# Shaping a two-helix binder for a Mucor PARP-type domain

An isoleucine on one strand of the target, a PARP-type domain-containing protein from Mucor, lay against both helices of a 64-residue minibinder. All structures and binding effects described here were computed, and only experiments could confirm them.

Target sequence: MGYLIEYAKSDRSTCKGPKKGCVSENHTIAKGSLRLGVETDINGTNRVTWRHWLCTTPKVLANMREAMTEPEEIHGFDTLKDEDQERIRAAWSEGELPQDEEAEGKGSQGEEEEAASSKDTESSKKDDK

Starting binder: NRKKRLRIFSREEKEEIKRRARKFLDFLFDLYIYLLQEGDDEEAAKQLKELIIFFIDILKELEA

Co-folded model of the target and the binder:
Amino acid sequence: MGYLIEYAKSDRSTCKGPKKGCVSENHTIAKGSLRLGVETDINGTNRVTWRHWLCTTPKVLANMREAMTEPEEIHGFDTLKDEDQERIRAAWSEGELPQDEEAEGKGSQGEEEEAASSKDTESSKKDDK
Amino acid sequence: NRKKRLRIFSREEKEEIKRRARKFLDFLFDLYIYLLQEGDDEEAAKQLKELIIFFIDILKELEA
Repeated sequence: MGYLIEYAKSDRSTCKGPKKGCVSENHTIAKGSLRLGVETDINGTNRVTWRHWLCTTPKVLANMREAMTEPEEIHGFDTLKDEDQERIRAAWSEGELPQDEEAEGKGSQGEEEEAASSKDTESSKKDDK
Repeated sequence: NRKKRLRIFSREEKEEIKRRARKFLDFLFDLYIYLLQEGDDEEAAKQLKELIIFFIDILKELEA
């Protein structure tokens, strides 16, 4: 079982994390938003299941920490913006996402709030895409 | 009209069956990963894995 982290390449994936508390009412993952993938291979058939990074639960973090020694081992980690790398390191260390990230990540109901309120893409209250 | 559908079934129905099976397989994978990541029922996860394998084999036969 493998883990991937990236900015979504399209808007066609849906979040498979818990439906309650999902950052998107319709559970879509907007293009460009930070998403966590879990990769599974069964008998040569490979699938990746995605969720918003902000929808990562403490149990998922615990499973990742059991499978990997440090967050830099997540496939794609080195391609992320420095701010997002630090947020992932903090979540890894704490075993859960910080509450202020969740609050900031929910600033907009539309998708491209310019990420102005999206925590994944900025630490200030302004924006990203 | 069922008799006509049975005669056409060989190709168009096969393609529809494959399409539905692929969607169901995606759902089963999502559920399997969810059980491993958020659940705690190992026996359910093992049984789901066996069901996934069953559908993989069915798809391989239909695509042959």

That isoleucine was I42. Binder helix 2 met the target mainly there, while helix 1 ran across the strand residues V38, T40, R47 and T49 and reached Y3, R51 and N63. Each variant was compared with its parent, the best design up to that point. Mutations always refer to the binder.

## 1. F29->Y/K60->Y

F29->Y/K60->Y came out far behind in the prediction, with no reliable placement on the target. F29, in helix 1, had covered target T40, I42, T45 and R47, whereas K60, in helix 2, only grazed N43. Burying a tyrosine hydroxyl at 29 may have been costly, though the two mutations were not separated.

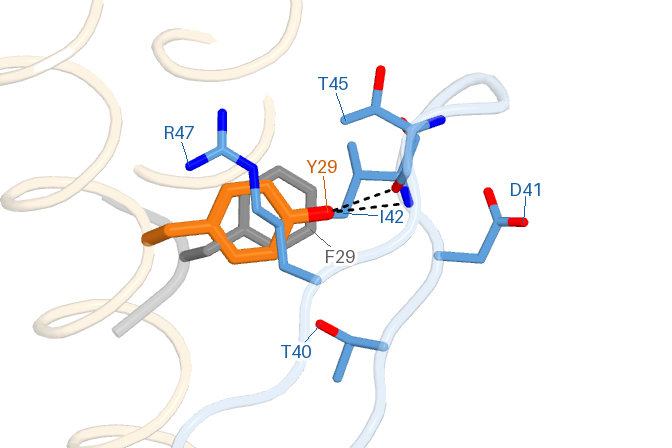
F29->Y beside target T40, I42, T45 and R47, with the old side chain gray, the new one orange and target residues blue. Here and below, any dashes link polar atoms that lie close in one sampled model; some don't hold up in repeat predictions, and the text doesn't count them.

## 2. D30->L/I53->A

D30->L/I53->A gave a predicted loss. In helix 1, leucine still touched target K16 but could not keep the aspartate's salt bridge to it or its hydrogen bond to T49. In helix 2, alanine hardly reached target I42. Either the lost polar bonds or the thinner packing could have been responsible.

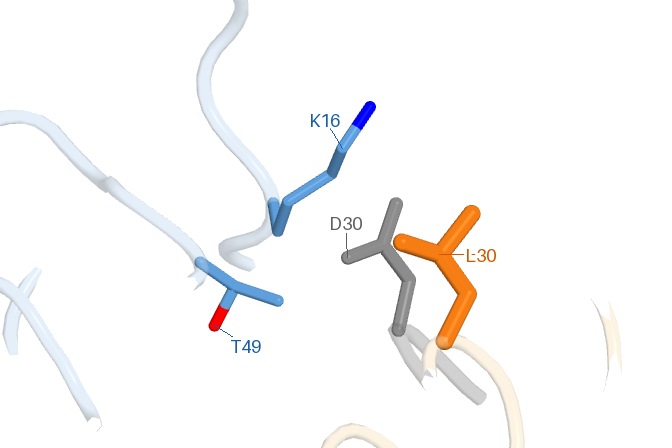
D30->L with target K16 and T49.

## 3. Q37->E/D57->N

Q37->E/D57->N came out ahead in the prediction and became the parent. The helix 1 glutamate kept the glutamine's hydrogen bonds to target Y3 and N63, although contact with V38 lapsed. N57, in helix 2, just brushed target N43. A negative charge may have suited the neighborhood of target R51, but no new salt bridge appeared.

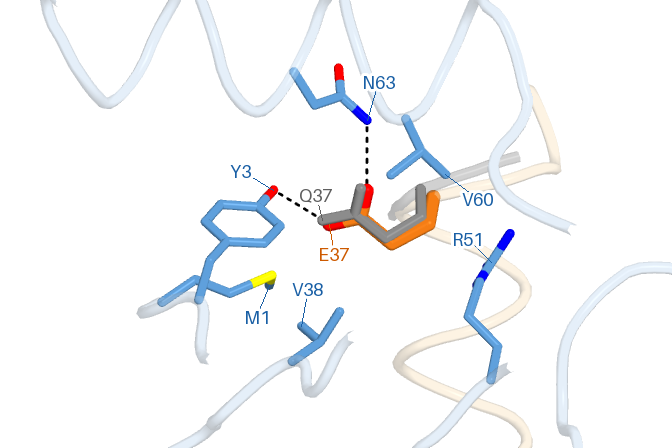
Q37->E among target Y3, V38, R51 and N63.

## 4. D26->Y/F29->T

D26->Y/F29->T produced a large predicted loss. Y26 leaned against target R47 in place of a salt bridge, and the small T29 kept only R47, abandoning T40, I42 and T45. Binder D30 picked up R47 but lost its hydrogen bond to T49. Uncovering the patch beneath the phenyl ring was a plausible cause.

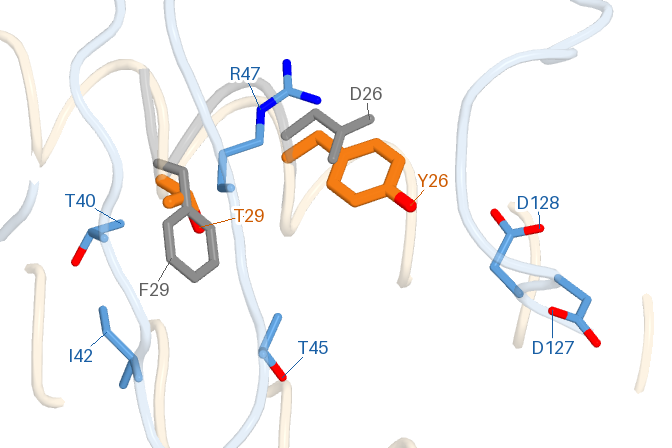
D26->Y/F29->T near target T40, I42, T45 and R47.

## 5. F29->R/Y34->K

With F29->R/Y34->K, the design fell far behind in the prediction, and its position on the target was uncertain. Both helix 1 rings were gone, including Y34, which had rested on the target's loop residue P18. Two new positive charges were probably unwelcome near target R47 and K16.

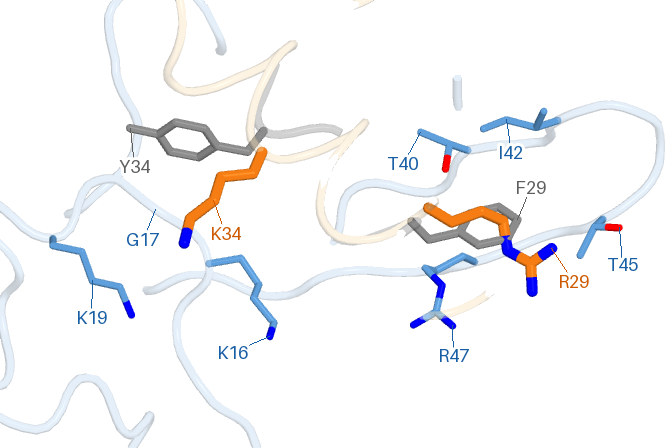
F29->R/Y34->K with target K16, T40, I42 and R47.

## 6. F29->Q/Y34->Q

F29->Q/Y34->Q was a large predicted loss. Q29 retained only target R47, Q34 left P18, and binder D30 lost its hydrogen bond to T49. Since neutral replacements also fared badly, charge was unlikely to be the whole story, and the missing nonpolar surface probably mattered.

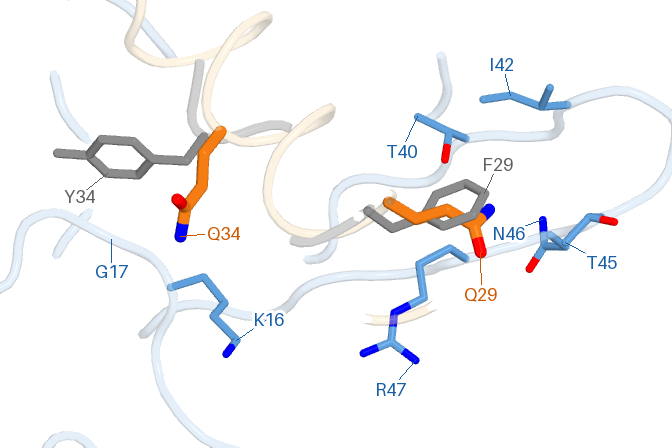
F29->Q/Y34->Q with target K16, T40, I42 and R47.

## 7. Y34->W/E37->D

Y34->W/E37->D came out far behind in the prediction. Tryptophan did not maintain the contact with target P18. Aspartate, one carbon shorter than glutamate, exchanged the hydrogen bonds to target Y3 and N63 for a salt bridge to R51 and contact with V60. The new ion pair evidently did not compensate for the combined changes.

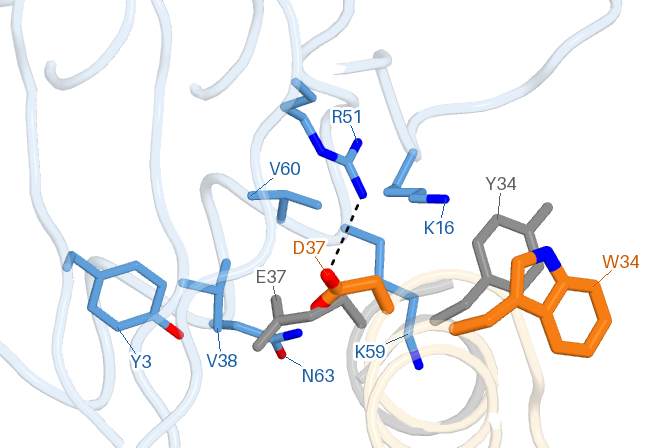
Y34->W/E37->D near target Y3, R51, V60 and N63.

## 8. K23->R/I33->V

K23->R/I33->V brought a predicted gain and was carried forward. Position 23, in helix 1, made no lasting contact with either side chain. Further along that helix, V33 kept target V38 and T49 but released T40, while binder E37 now reached V38. The smaller valine may have let the helix settle better, although an indirect contribution from R23 remained possible.

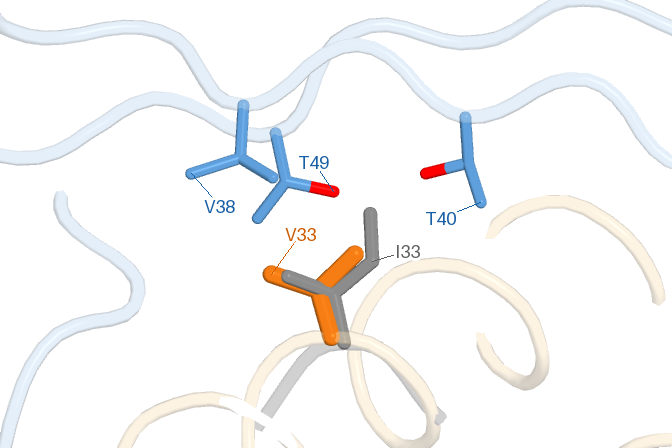
I33->V facing target V38, T40 and T49.

## 9. L25->Y/I52->T

L25->Y/I52->T led to a large predicted loss. Position 25, in helix 1, stayed at the fringe near target T45. T52, in helix 2, still touched target I42, but binder F29 lost T45. Threonine offers less hydrophobic surface than isoleucine, which may have weakened packing around I42 or within the binder.

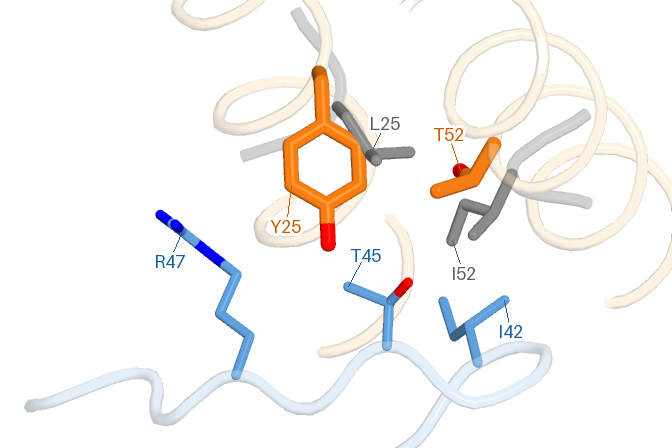
L25->Y/I52->T near target I42, T45 and R47.

## 10. D26->E/E37->K

D26->E/E37->K finished far behind in the prediction and yielded no dependable binding arrangement. The first mutation lengthened the acid paired with target R47. The second reversed the charge that had faced target Y3 and N63, close to R51, making it the likelier culprit on chemical grounds.

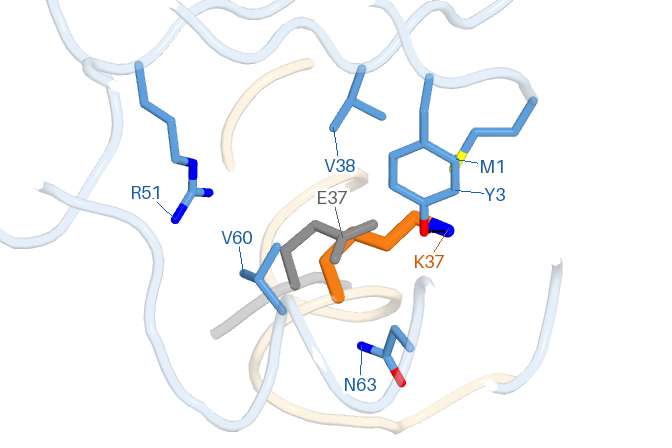
E37->K among target Y3, V38, R51 and N63.

## 11. L25->M/I52->Q

For L25->M/I52->Q, the result was a large predicted loss. M25 only skimmed target R47, and Q52 still met I42. Binder E37 lost target V38, while binder D40 gained a salt bridge to K59. These shifts explained little, but a polar residue at 52 again accompanied a steep decline, both times with L25 also changed.

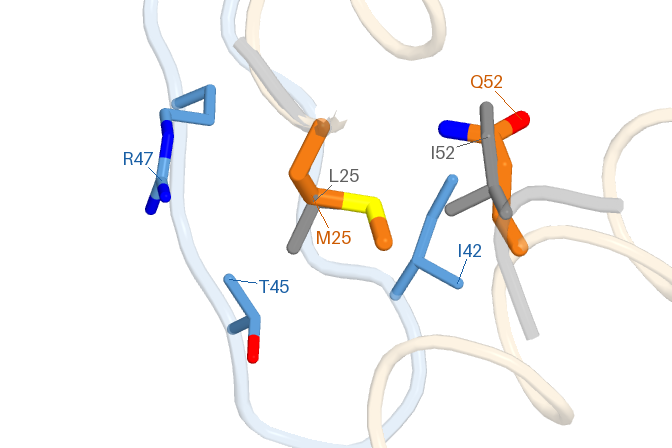
L25->M/I52->Q near target I42, T45 and R47.

## 12. D30->S/E37->A

D30->S/E37->A came out far behind in the prediction. Serine touched target K16 without the salt bridge and lost the hydrogen bond to T49. Alanine gave up the bonds to target Y3 and N63 and made only glancing contacts. Helix 1 thus lost two polar attachments with little packing in return.

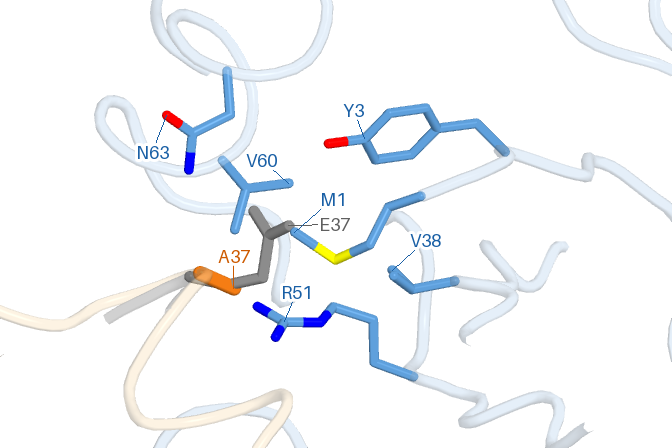
E37->A with target Y3, V38, V60 and N63.

## 13. E37->V/E38->D

E37->V/E38->D came out about level in the prediction, so the parent stayed. V37 lost target Y3 but nestled against V38 and V60, with a backbone hydrogen bond to N63. D38, also in helix 1, kept the salt bridge to target R51 while losing P18 and T57. Binder D40 paired with target K59. The new contacts seemed to offset those lost.

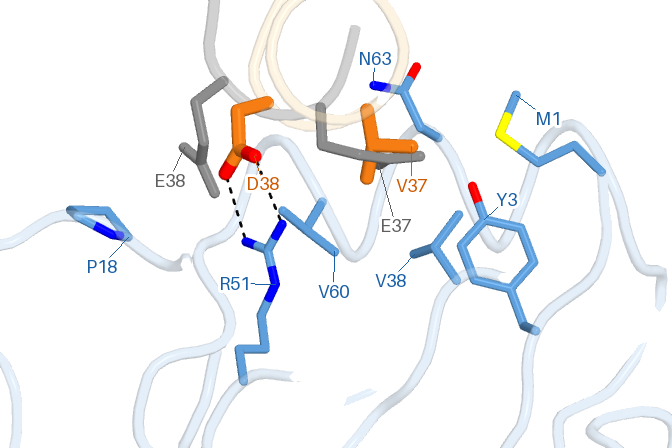
E37->V/E38->D among target P18, V38, R51, V60 and N63.

## 14. E38->Y/I56->M

E38->Y/I56->M gave a large predicted loss, and the complex could not be modelled with confidence. Tyrosine removed the charge that had paired with target R51, from a side chain that also hydrogen-bonded to T57. Methionine replaced a branched helix 2 residue lying against target I42, N43 and T45. Either change could have unsettled the interface.

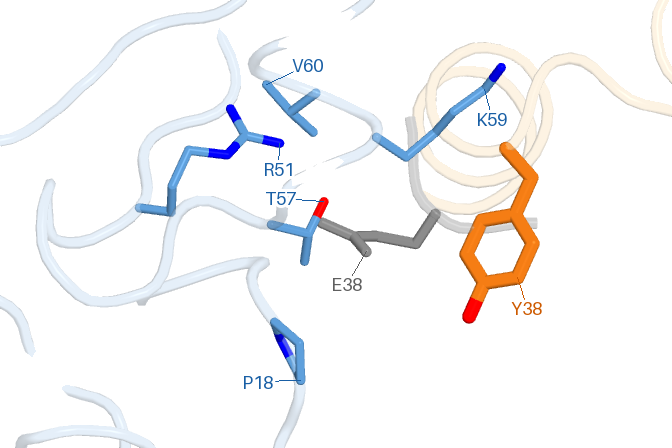
E38->Y beside target P18, R51 and T57.

## 15. V33->I/E37->M

V33->I/E37->M came out behind in the prediction. I33 recovered target T40, and M37 touched Y3, V38, V60 and N63 but formed neither of the glutamate's hydrogen bonds. Broader contact was therefore no guarantee of improvement. The result fitted a preference for valine at 33 without isolating it.

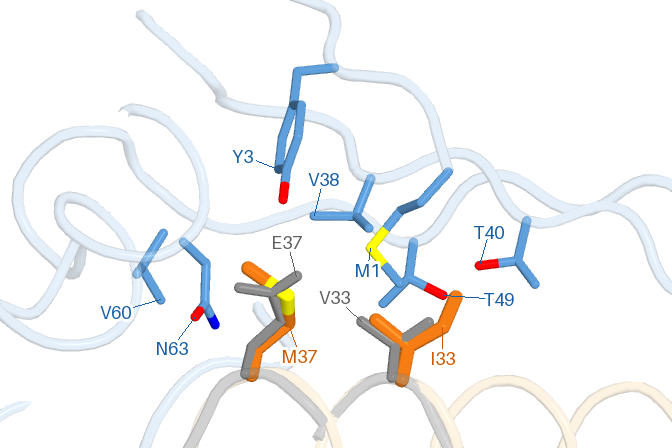
V33->I/E37->M with target Y3, V38, T40, T49 and N63.

## 16. F29->M/E37->V

F29->M/E37->V left the prediction essentially unchanged and was not kept. M29 lost target T40 but held I42, T45 and R47, and binder D30 gained a salt bridge to R47. V37 again met target V60 and bonded to N63 through the backbone. Unlike the more polar replacements at 29, methionine apparently supplied enough hydrophobic cover.

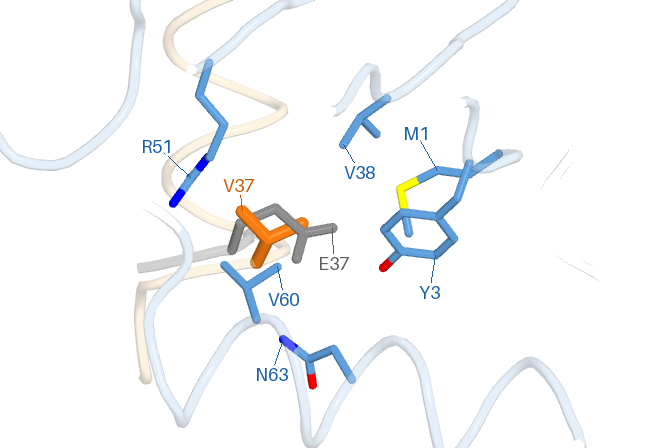
E37->V among target Y3, V38, V60 and N63.

## 17. L36->M/K60->R

L36->M/K60->R made no clear difference to the prediction, and the parent was retained. M36, in helix 1, touched target M1 as leucine had, and binder Y32 joined it there. R60 hydrogen-bonded to the backbone of target N43. Both mutations preserved side-chain character, which may explain why they were tolerated.

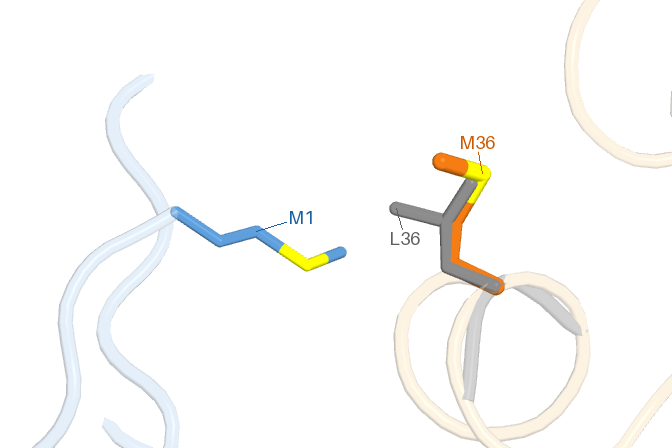
L36->M beside target M1, with the old binder overlaid on the new pose.

## 18. D26->A/F55->W

D26->A/F55->W delivered a predicted gain and became the parent. A26 gave up the salt bridge to target R47 but lay against it and made a backbone hydrogen bond, while binder D30 took over the ion pair. Alanine favors helices and may have left R47 more room. Position 55, in helix 2, had no persistent target contact before or after, so any contribution from it was probably indirect.

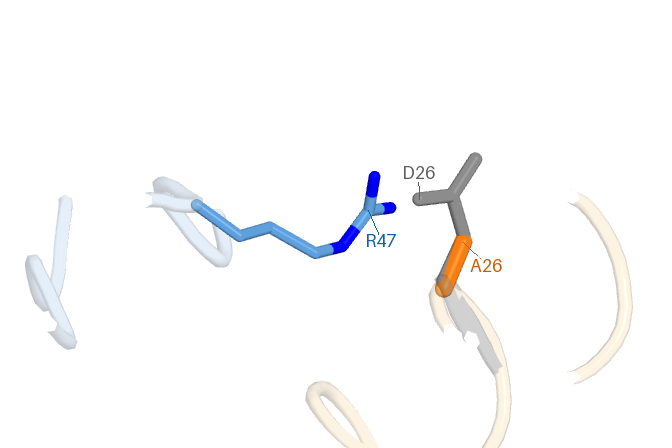
D26->A beside target R47.

## 19. Y32->G/E37->L

Y32->G/E37->L fell behind in the prediction. Glycine removed the helix 1 ring that had covered target T40 and I42, and it also tends to destabilize helices. L37 touched target V38, V60 and N63 without the hydrogen bonds, and binder Y34 slipped off P18. Both mutations plausibly contributed.

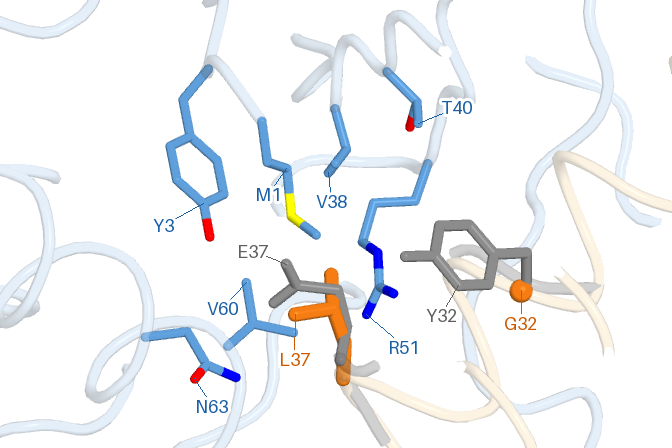
Y32->G/E37->L near target Y3, V38, T40, V60 and N63.

## The best design and the target's preferences

The best design was variant 18, carrying K23->R/D26->A/I33->V/Q37->E/F55->W/D57->N. It came out far ahead of the starting binder in the prediction, with a confidently modelled interface.

Final binder: NRKKRLRIFSREEKEEIKRRARRFLAFLFDLYVYLLEEGDDEEAAKQLKELIIFWINILKELEA

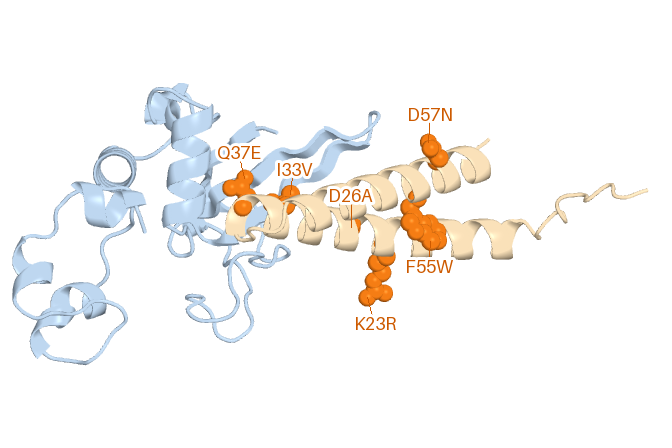
The final complex, with the target pale blue, the binder pale orange and side chains that differ from the start as orange spheres.

Because mutations came in pairs, the preferences of single positions were inferences. The predictions favored hydrophobic cover over target T40, I42 and T45, supplied by binder F29 and Y32 together with I52, I53 and I56. Position 29 suited phenylalanine and tolerated methionine. Compact side chains were favored at 33, against target V38 and T49, and at 26, beside R47. Y34 on target P18 was best left alone, while position 36 accepted leucine or methionine against M1.

Around this patch, the predictions favored well-placed acids: binder D30 for target K16, R47 and T49, and an acid at 38 for R51. Position 37 did best with a hydrogen bond to target N63, either from glutamate, which also reached Y3, or through the backbone with valine packed against V60.

The predictions argued against polar or charged residues at 29 and 52, against stripping side chains from 32 or 53, against removing the acids at 30 and 38, and against a positive charge at 37.